The target is a YchJ family protein from Neptunomonas, and the sequence shown may be just one domain of it. The binding site spans several helices, strands and loops, mixing aromatic and aliphatic side chains with polar and charged ones.

Target sequence: MLTTPSSDQHCPCGSGLLFDKCCKSYIEGAQLAPTAQALMRSRYTAFALGAVDYLIDTTAPSKRHADDHSVISEQVKNTQWCGLTIRQCKQGQAKDSTGEVEFDAYFIANGEAGVLHERSRFYKENNQWLYIDGDVSFDKE

Starting design, an 82-residue minibinder: DDDDDNKELSIIYRTLQILFKIYKKIMKRFRGRGRRFRRRIKRIFRKILNFLKRRFRKLPKSPYGKRNIFMVIFPFEQSLSQ

Modelled complex:
């Protein structure tokens, strides 16, 4: 079952904005994320809240797999995301067609804390930013 | 095929989760034992972990399946290195 922050709670992505003024409209499909960073933040929030369909729908079609729903659902079940820091953005603005976002995402999984570092790649097609893939690494908490 | 590879990825992921849970229970139960004993346990689990990592490395993967496995491998390796 998905848990959704109330409208007066801060967005899980750590932007400092309330959820309903940050990632909510993107995840619910009311608006498209205008930049690669906005998409990345909304996807982080979707992982944190278990909005699995949003994650699949914002993945580049060529990178989708038939079992993605099952695989992502398993991660949501076993992982608690507890912080996000954006380290760098390369391109990815509203006028761009490609972009990269480098970030640290803090998590607890299987009772252990960790940090996922990723340099994620995005492209925009038909005015929609989509996730391609990323270079991942892990650091100690 | 893709379905078989994804089934093996799911099995590896679940195996890693169970293995790490068992490891943590053992290390907690034997916290009072000497460093030589605990180091021997870590060595056994590292061999098992390395075997699973070799299996995982050979499989074609979606970004999500790979990420799930890394989310278990990383803290497991950190615990083994302590």
């Amino acid at each position: 079952m998905l848990t959704t922050p109330s409208s007066d709670q801060h967005c899980p992505c750590g932007s400092g904005l309330l959820f309903d003024k940050c990632c909510k409209s993107y995840i619910e499909g009311a608006q498209l994320a205008p930049t690669a960073q906005a998409l990345m933040r909304s996807r982080y929030t979707a992982f944190a809240l278990g909005a699995v369909d949003y994650l699949i729908d914002t993945t580049a079609p060529s990178k989708r797999h038939a079992d993605d729903h099952s695989v992502i659902s398993e991660q949501v079940k076993n992982t608690q995301w507890c912080g996000l820091t954006i380290r760098q953005c390369k391109q990815g603005q509203a006028k761009d067609s490609t972009g990269e976002v480098e970030f640290d995402a803090y998590f607890i999984a299987n009772g252990e804390a960790g940090v996922l570092h990723e340099r994620s790649r995005f492209y925009k097609e038909n005015n929609q930013w989509l996730y391609i893939d990323g270079d991942v690494s892990f650091d100690k908490e | 095929d893709d379905d078989d590879d994804n089934k093996e990825l799911s099995i590896i992921y679940r195996t890693l989760q169970i293995l790490f849970k068992i490891y943590k229970k053992i290390m907690k139960r034997f916290r009072g034992r000497g460093r030589r004993f605990r180091r021997r346990i870590k060595r056994i689990f590292r061999k098992i972990l390395n075997f699973l990592k070799r299996r995982f490395r050979k499989l074609p993967k979606s970004p999500y399946g790979k990420r799930n496995i890394f989310m278990v491998i990383f803290p497991f390796e950190q615990s083994l290195s302590q």

Every structure and outcome here is a computer prediction of the interface, and none is a laboratory measurement. Each design adds substitutions to the parent sequence, the best binder sequence so far, and is compared with it.

## Design 1

V72R with F74Y gives a far poorer predicted binder. In the parent, binder F74 rests against target F138, while V72 only grazes target N110. The substitutions add a hydroxyl and a bulky charge, but no reliable pose emerges to show which is disruptive.

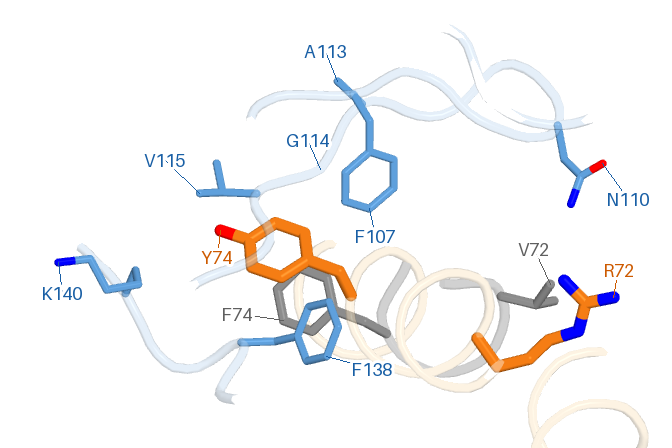
F74Y and V72R near target F107, N110 and F138, with old side chains gray, new ones orange and target residues blue. Dashes in these pictures mark polar contacts in a single prediction; the discussion ignores those that don't recur across predictions.

## Design 2

With Q17Y and K24Y, predicted affinity is much lower. Binder Q17 makes little contact, whereas K24 forms a salt bridge with target E112 and a hydrogen bond to the target's N110 backbone. Tyrosine cannot supply that charge, a possible cause, although the variant's placement is uncertain.

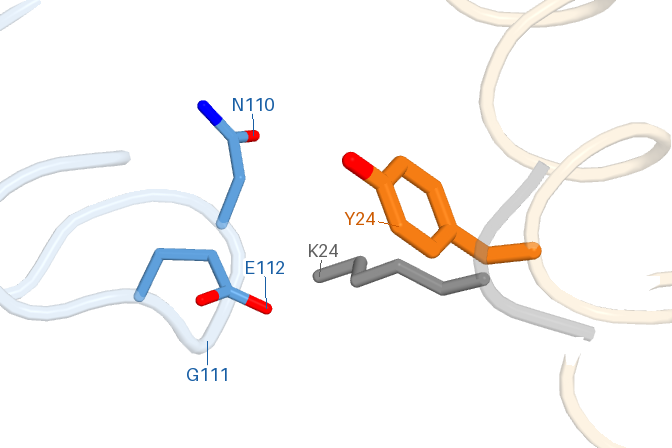
K24Y laid onto the parent's pose, beside target N110, G111 and E112.

## Design 3

M71Y and P75D are predicted to impair binding. Binder M71 nestles among target T79, W81, F107 and F138, where a rigid tyrosine may fit less well than flexible methionine. P75 lies against target E112, which could repel an aspartate. Without a dependable pose, both explanations are tentative.

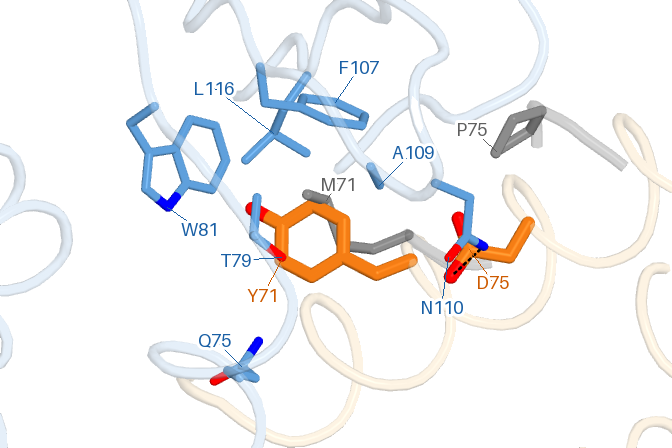
M71Y and P75D with target T79, W81, F107 and N110.

## Design 4

Combining F20W, K24M and F70D makes the modelled interaction much weaker. In the parent, binder F20 and K24 both touch target E112, and F70 covers target V136 and F138. The variant gives up a salt bridge and brings a short acid to a nonpolar surface, but it adopts no clear pose that would separate these effects.

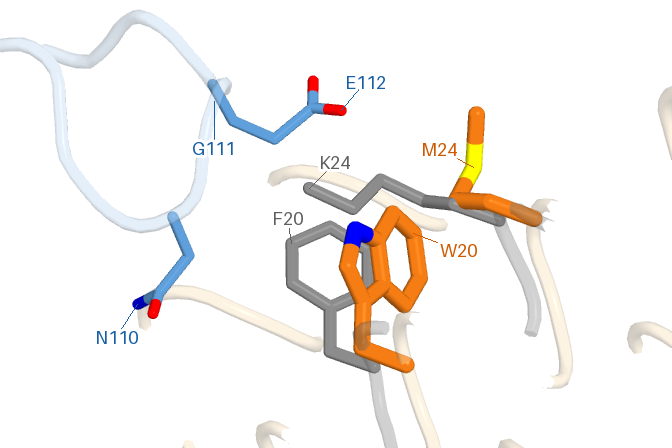
K24M and F20W overlaid on the parent's pose, near target N110 and E112.

## Design 5

The modelled interface deteriorates sharply with Y64S and M71K. Binder Y64 hydrogen-bonds to target R43 and T59 and leans on target F47, D68 and I72. Serine is probably too short to do the same, and lysine would carry charge into the aromatic surroundings of binder M71. The variant cannot be placed with confidence.

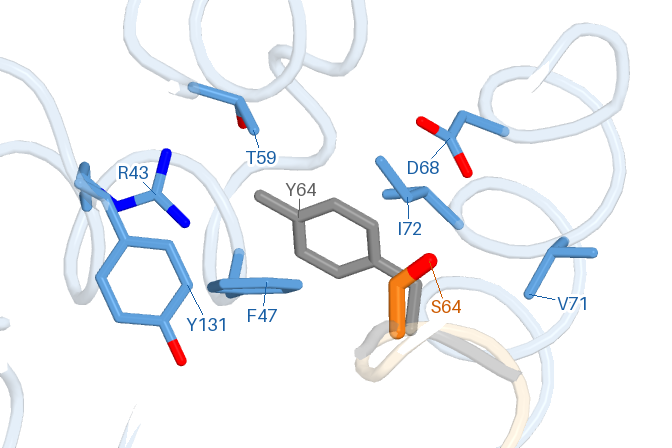
Y64S superimposed on the parent's pose, with target R43, F47, T59 and I72.

## Design 6

P75T with S79F makes a better predicted binder. Like the proline, binder T75 touches target E112, but it also reaches target A109 and hydrogen-bonds to target N110. Its methyl and hydroxyl seem suited to this partly polar edge. Binder F79, like the serine, hardly meets the target, though its contribution is not isolated. Nearby, binder F74 gains contact with target F107. Both substitutions enter the parent sequence.

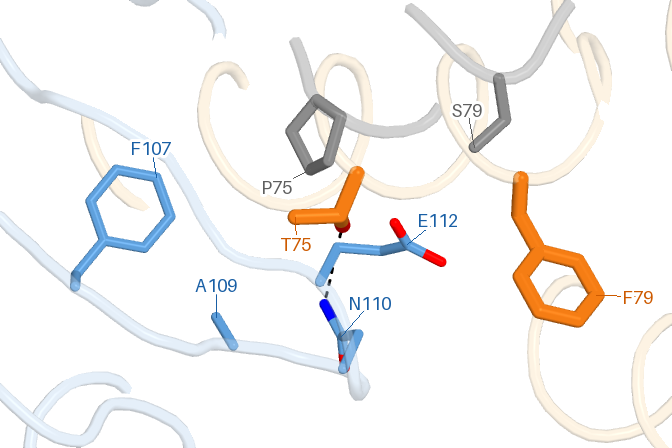
P75T and S79F beside target A109, N110 and E112.

## Design 7

Predicted affinity is far lower with S62K and Y64H. Binder S62 only brushes target H65, while Y64 provides both packing and hydrogen bonds. Histidine shortens that reach and lysine adds bulk and charge nearby, but with no trustworthy pose, neither can be singled out.

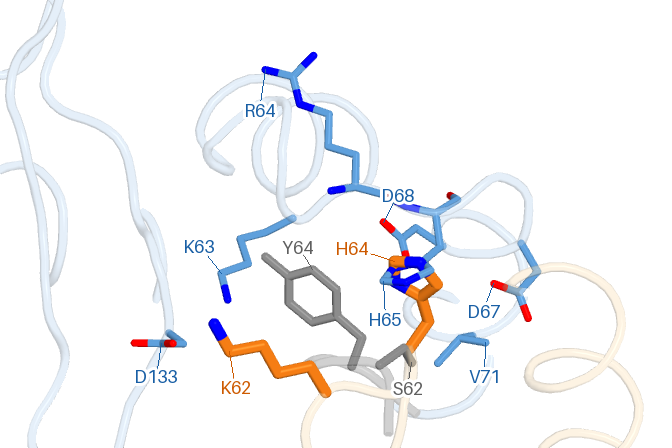
Y64H and S62K laid onto the parent's pose, near target K63, H65 and D68.

## Design 8

S10L, N68Y, F70K and Q82K together strengthen the modelled interaction. Binder position 68 trades a hydrogen bond to the target's V71 backbone for ring packing along target V71, E74 and Q75, plus a hydrogen bond to target N78. Binder K82 turns a hydrogen bond with target E112 into a salt bridge. Binder K70 still touches target F138, presumably through its hydrocarbon stem, and L10 remains peripheral. Broader packing and charge pairing may both help, and all four substitutions are kept.

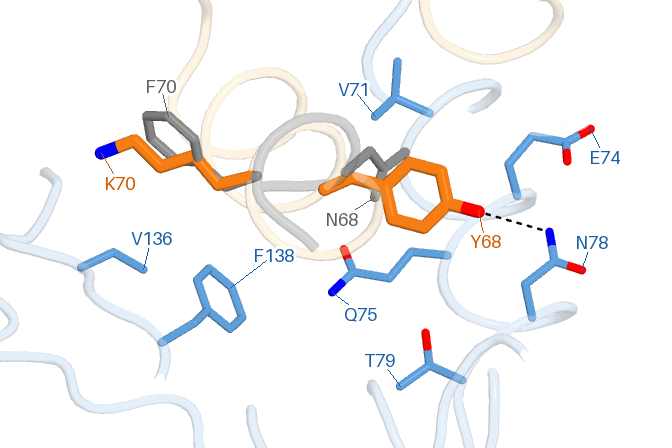
N68Y and F70K with target V71, E74, Q75, N78 and F138.

## Design 9

N6S, F20L and F74L are predicted to impair binding severely. Binder positions 6 and 20 keep their contacts with target D67 and N110, respectively. Binder F74, however, spans target F107, G114, F138, D139 and K140, and leucine retains only F138. Losing the broad ring is the likeliest cause, and binder T75 also loses its hydrogen bond to target N110.

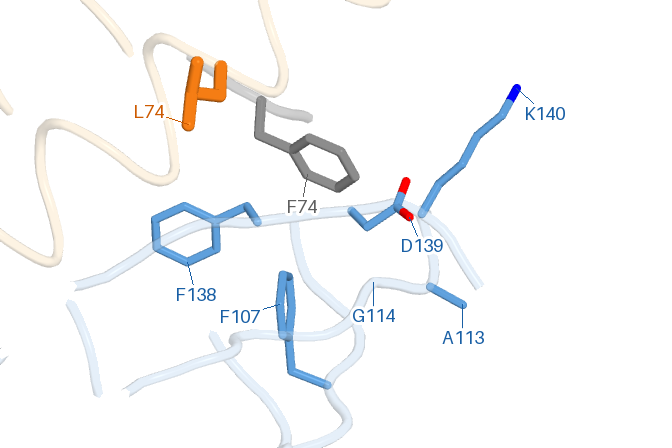
F74L among target F107, G114, F138, D139 and K140.

## Design 10

The modelled interface improves with R67T, K70L and F79A. Binder T67 stays against target L116 but gives up arginine's salt bridge to target E118 and hydrogen bond to target Y131. Binder L70 keeps the contact with target F138, and A79 largely withdraws from target E112. These contacts do not explain the gain, although uncharged side chains may suit the nonpolar L116 and F138. All three carry forward.

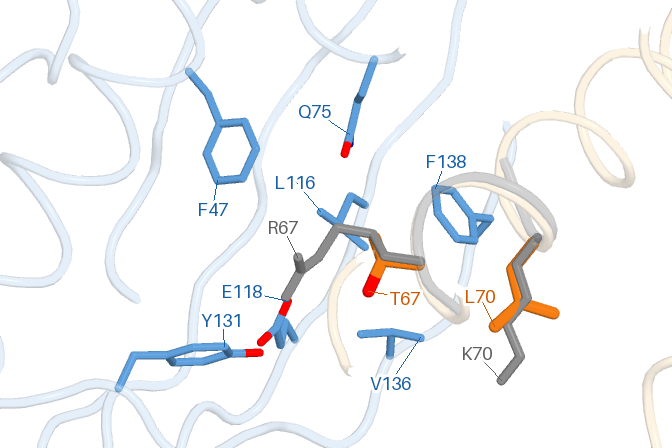
R67T and K70L near target L116, E118, Y131 and F138.

## Design 11

P63T, Y68W, L70E and F74L yield a poorer predicted binder. Binder position 63 loses touch with target Y131. Binder W68 reaches target F47 and W81 but drops tyrosine's hydrogen bond to target N78, bonding to target Q75 instead. Binder E70 sets an acid against target F138, and L74 again keeps only F138. Any of these could contribute.

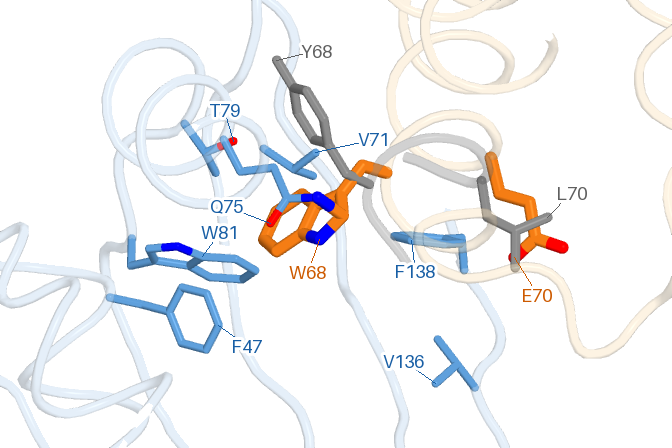
Y68W and L70E with target F47, Q75, W81 and F138.

## Design 12

With N6Q and G65L, predicted affinity is higher. Binder N6 only skims target H65, whereas the longer glutamine lies against target H65 and D67 and hydrogen-bonds to D67. Binder L65 packs against target V71, which glycine hardly reaches, and leucine generally favors a helix more than glycine does. These gains appear to outweigh losses elsewhere, including the bond from binder K24 to the target's N110 backbone. The pair joins the parent sequence.

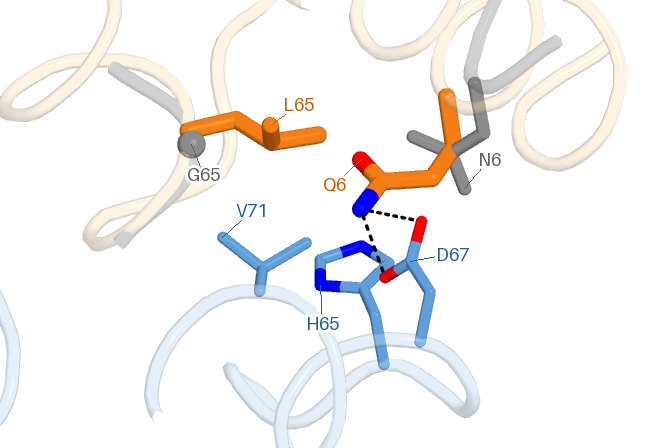
N6Q and G65L beside target H65, D67 and V71.

## Design 13

The modelled interaction gets much weaker with F20Y, L65F, K66N and F74L. Binder K66 forms a salt bridge with target D133 that asparagine cannot reproduce. Larger side chains replace binder F20 and L65, which touch target N110 and V71, and the F74 ring is removed again. No reliable pose is found, so the cause stays open.

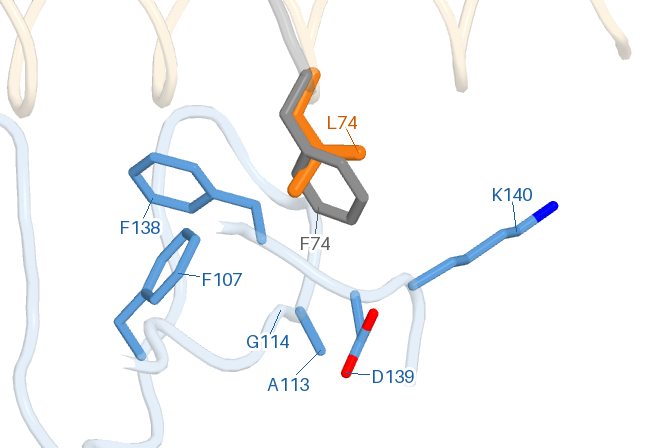
F74L with target F107, G114, F138 and D139.

## Design 14

E8K, Y64H and L70K leave predicted affinity essentially unchanged. Binder position 8 has no lasting contact either way. Binder H64 preserves the hydrogen bond to target T59 and contact with target I72, but loses target R43, F47 and D68. Binder K70 touches target V136 as well as F138, and binder Y68 picks up target F47, perhaps compensating. Histidine at 64 is thus tolerable here, so it need not explain design 7 alone. The parent stays.

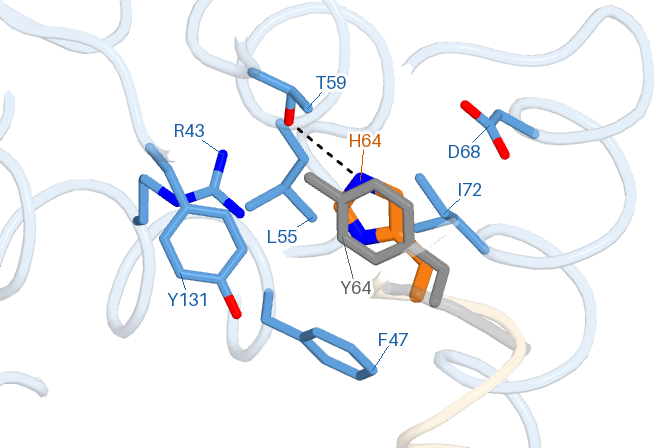
Y64H among target R43, F47, T59, D68 and I72.

## Design 15

L10Q, Y13F, P63V and Q78V give a comparable predicted binder. Binder Q10 gains a hydrogen bond to target D67, while F13 loses tyrosine's bond to target Q75. Binder V63 exchanges target K63 for Y131 while keeping D133, and V78 preserves contact with target E112 and K140. Gains and losses may cancel, and none of these substitutions is kept.

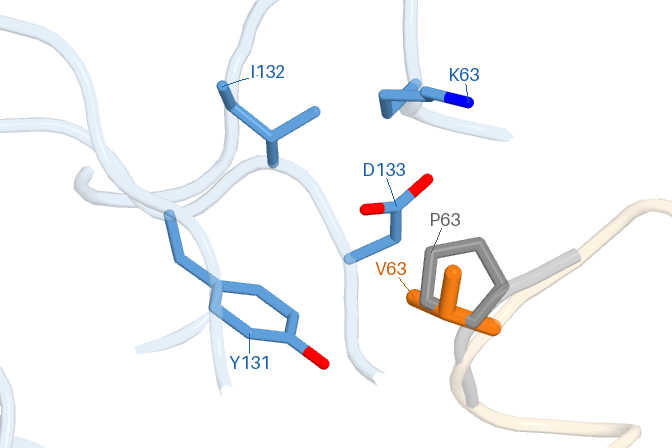
P63V near target K63, Y131 and D133.

## Design 16

R14K with T75V lowers predicted affinity. The shorter lysine fails to hold binder R14's salt bridge with target E74. Valine resembles threonine in shape but lacks the hydroxyl, and binder position 75 loses its hydrogen bond and packing with target N110. Either polar loss could account for the decline.

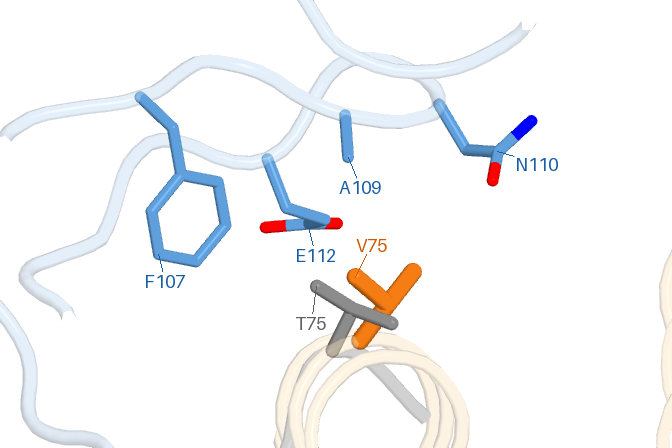
T75V beside target A109, N110 and E112.

## The resulting binder

Design 12 is the best overall and a far better predicted binder than the start, with a confidently modelled interface. It carries N6Q, S10L, G65L, R67T, N68Y, F70L, P75T, S79A and Q82K.

Final sequence: DDDDDQKELLIIYRTLQILFKIYKKIMKRFRGRGRRFRRRIKRIFRKILNFLKRRFRKLPKSPYLKTYILMVIFTFEQALSK

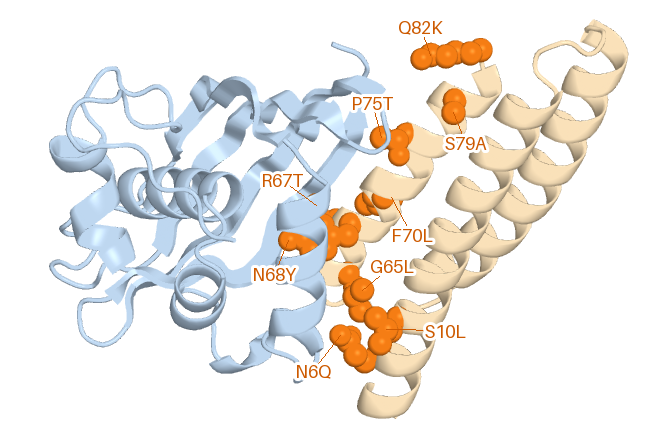
The final complex, with the target pale blue, the binder pale orange and side chains that differ from the start as orange spheres.

## What this target wants

Because substitutions always come in groups, individual preferences are inferences. The predictions favor an interface carried mainly by the binder's third helix, with flexible, nonpolar M71 against target W81, F107 and F138, and the F74 ring across target F107, G114 and F138. Along the target's helices, they favor tyrosine at binder positions 64 and 68 and leucine at 65, though histidine can serve at 64. Binder position 70 accepts leucine or lysine against target F138, and a small threonine suffices at 67.

Around this core, the predictions favor polar partners: binder Q6 for target D67, R14 for target E74, K66 for target D133, T75 for target N110, and K82 for target E112.

The choices to avoid are those seen only in poorer predicted binders, notably tyrosine or lysine at binder position 71, leucine or tyrosine at 74, acids at 70 or 75, valine at 75, serine at 64, and replacements of F20 or K24.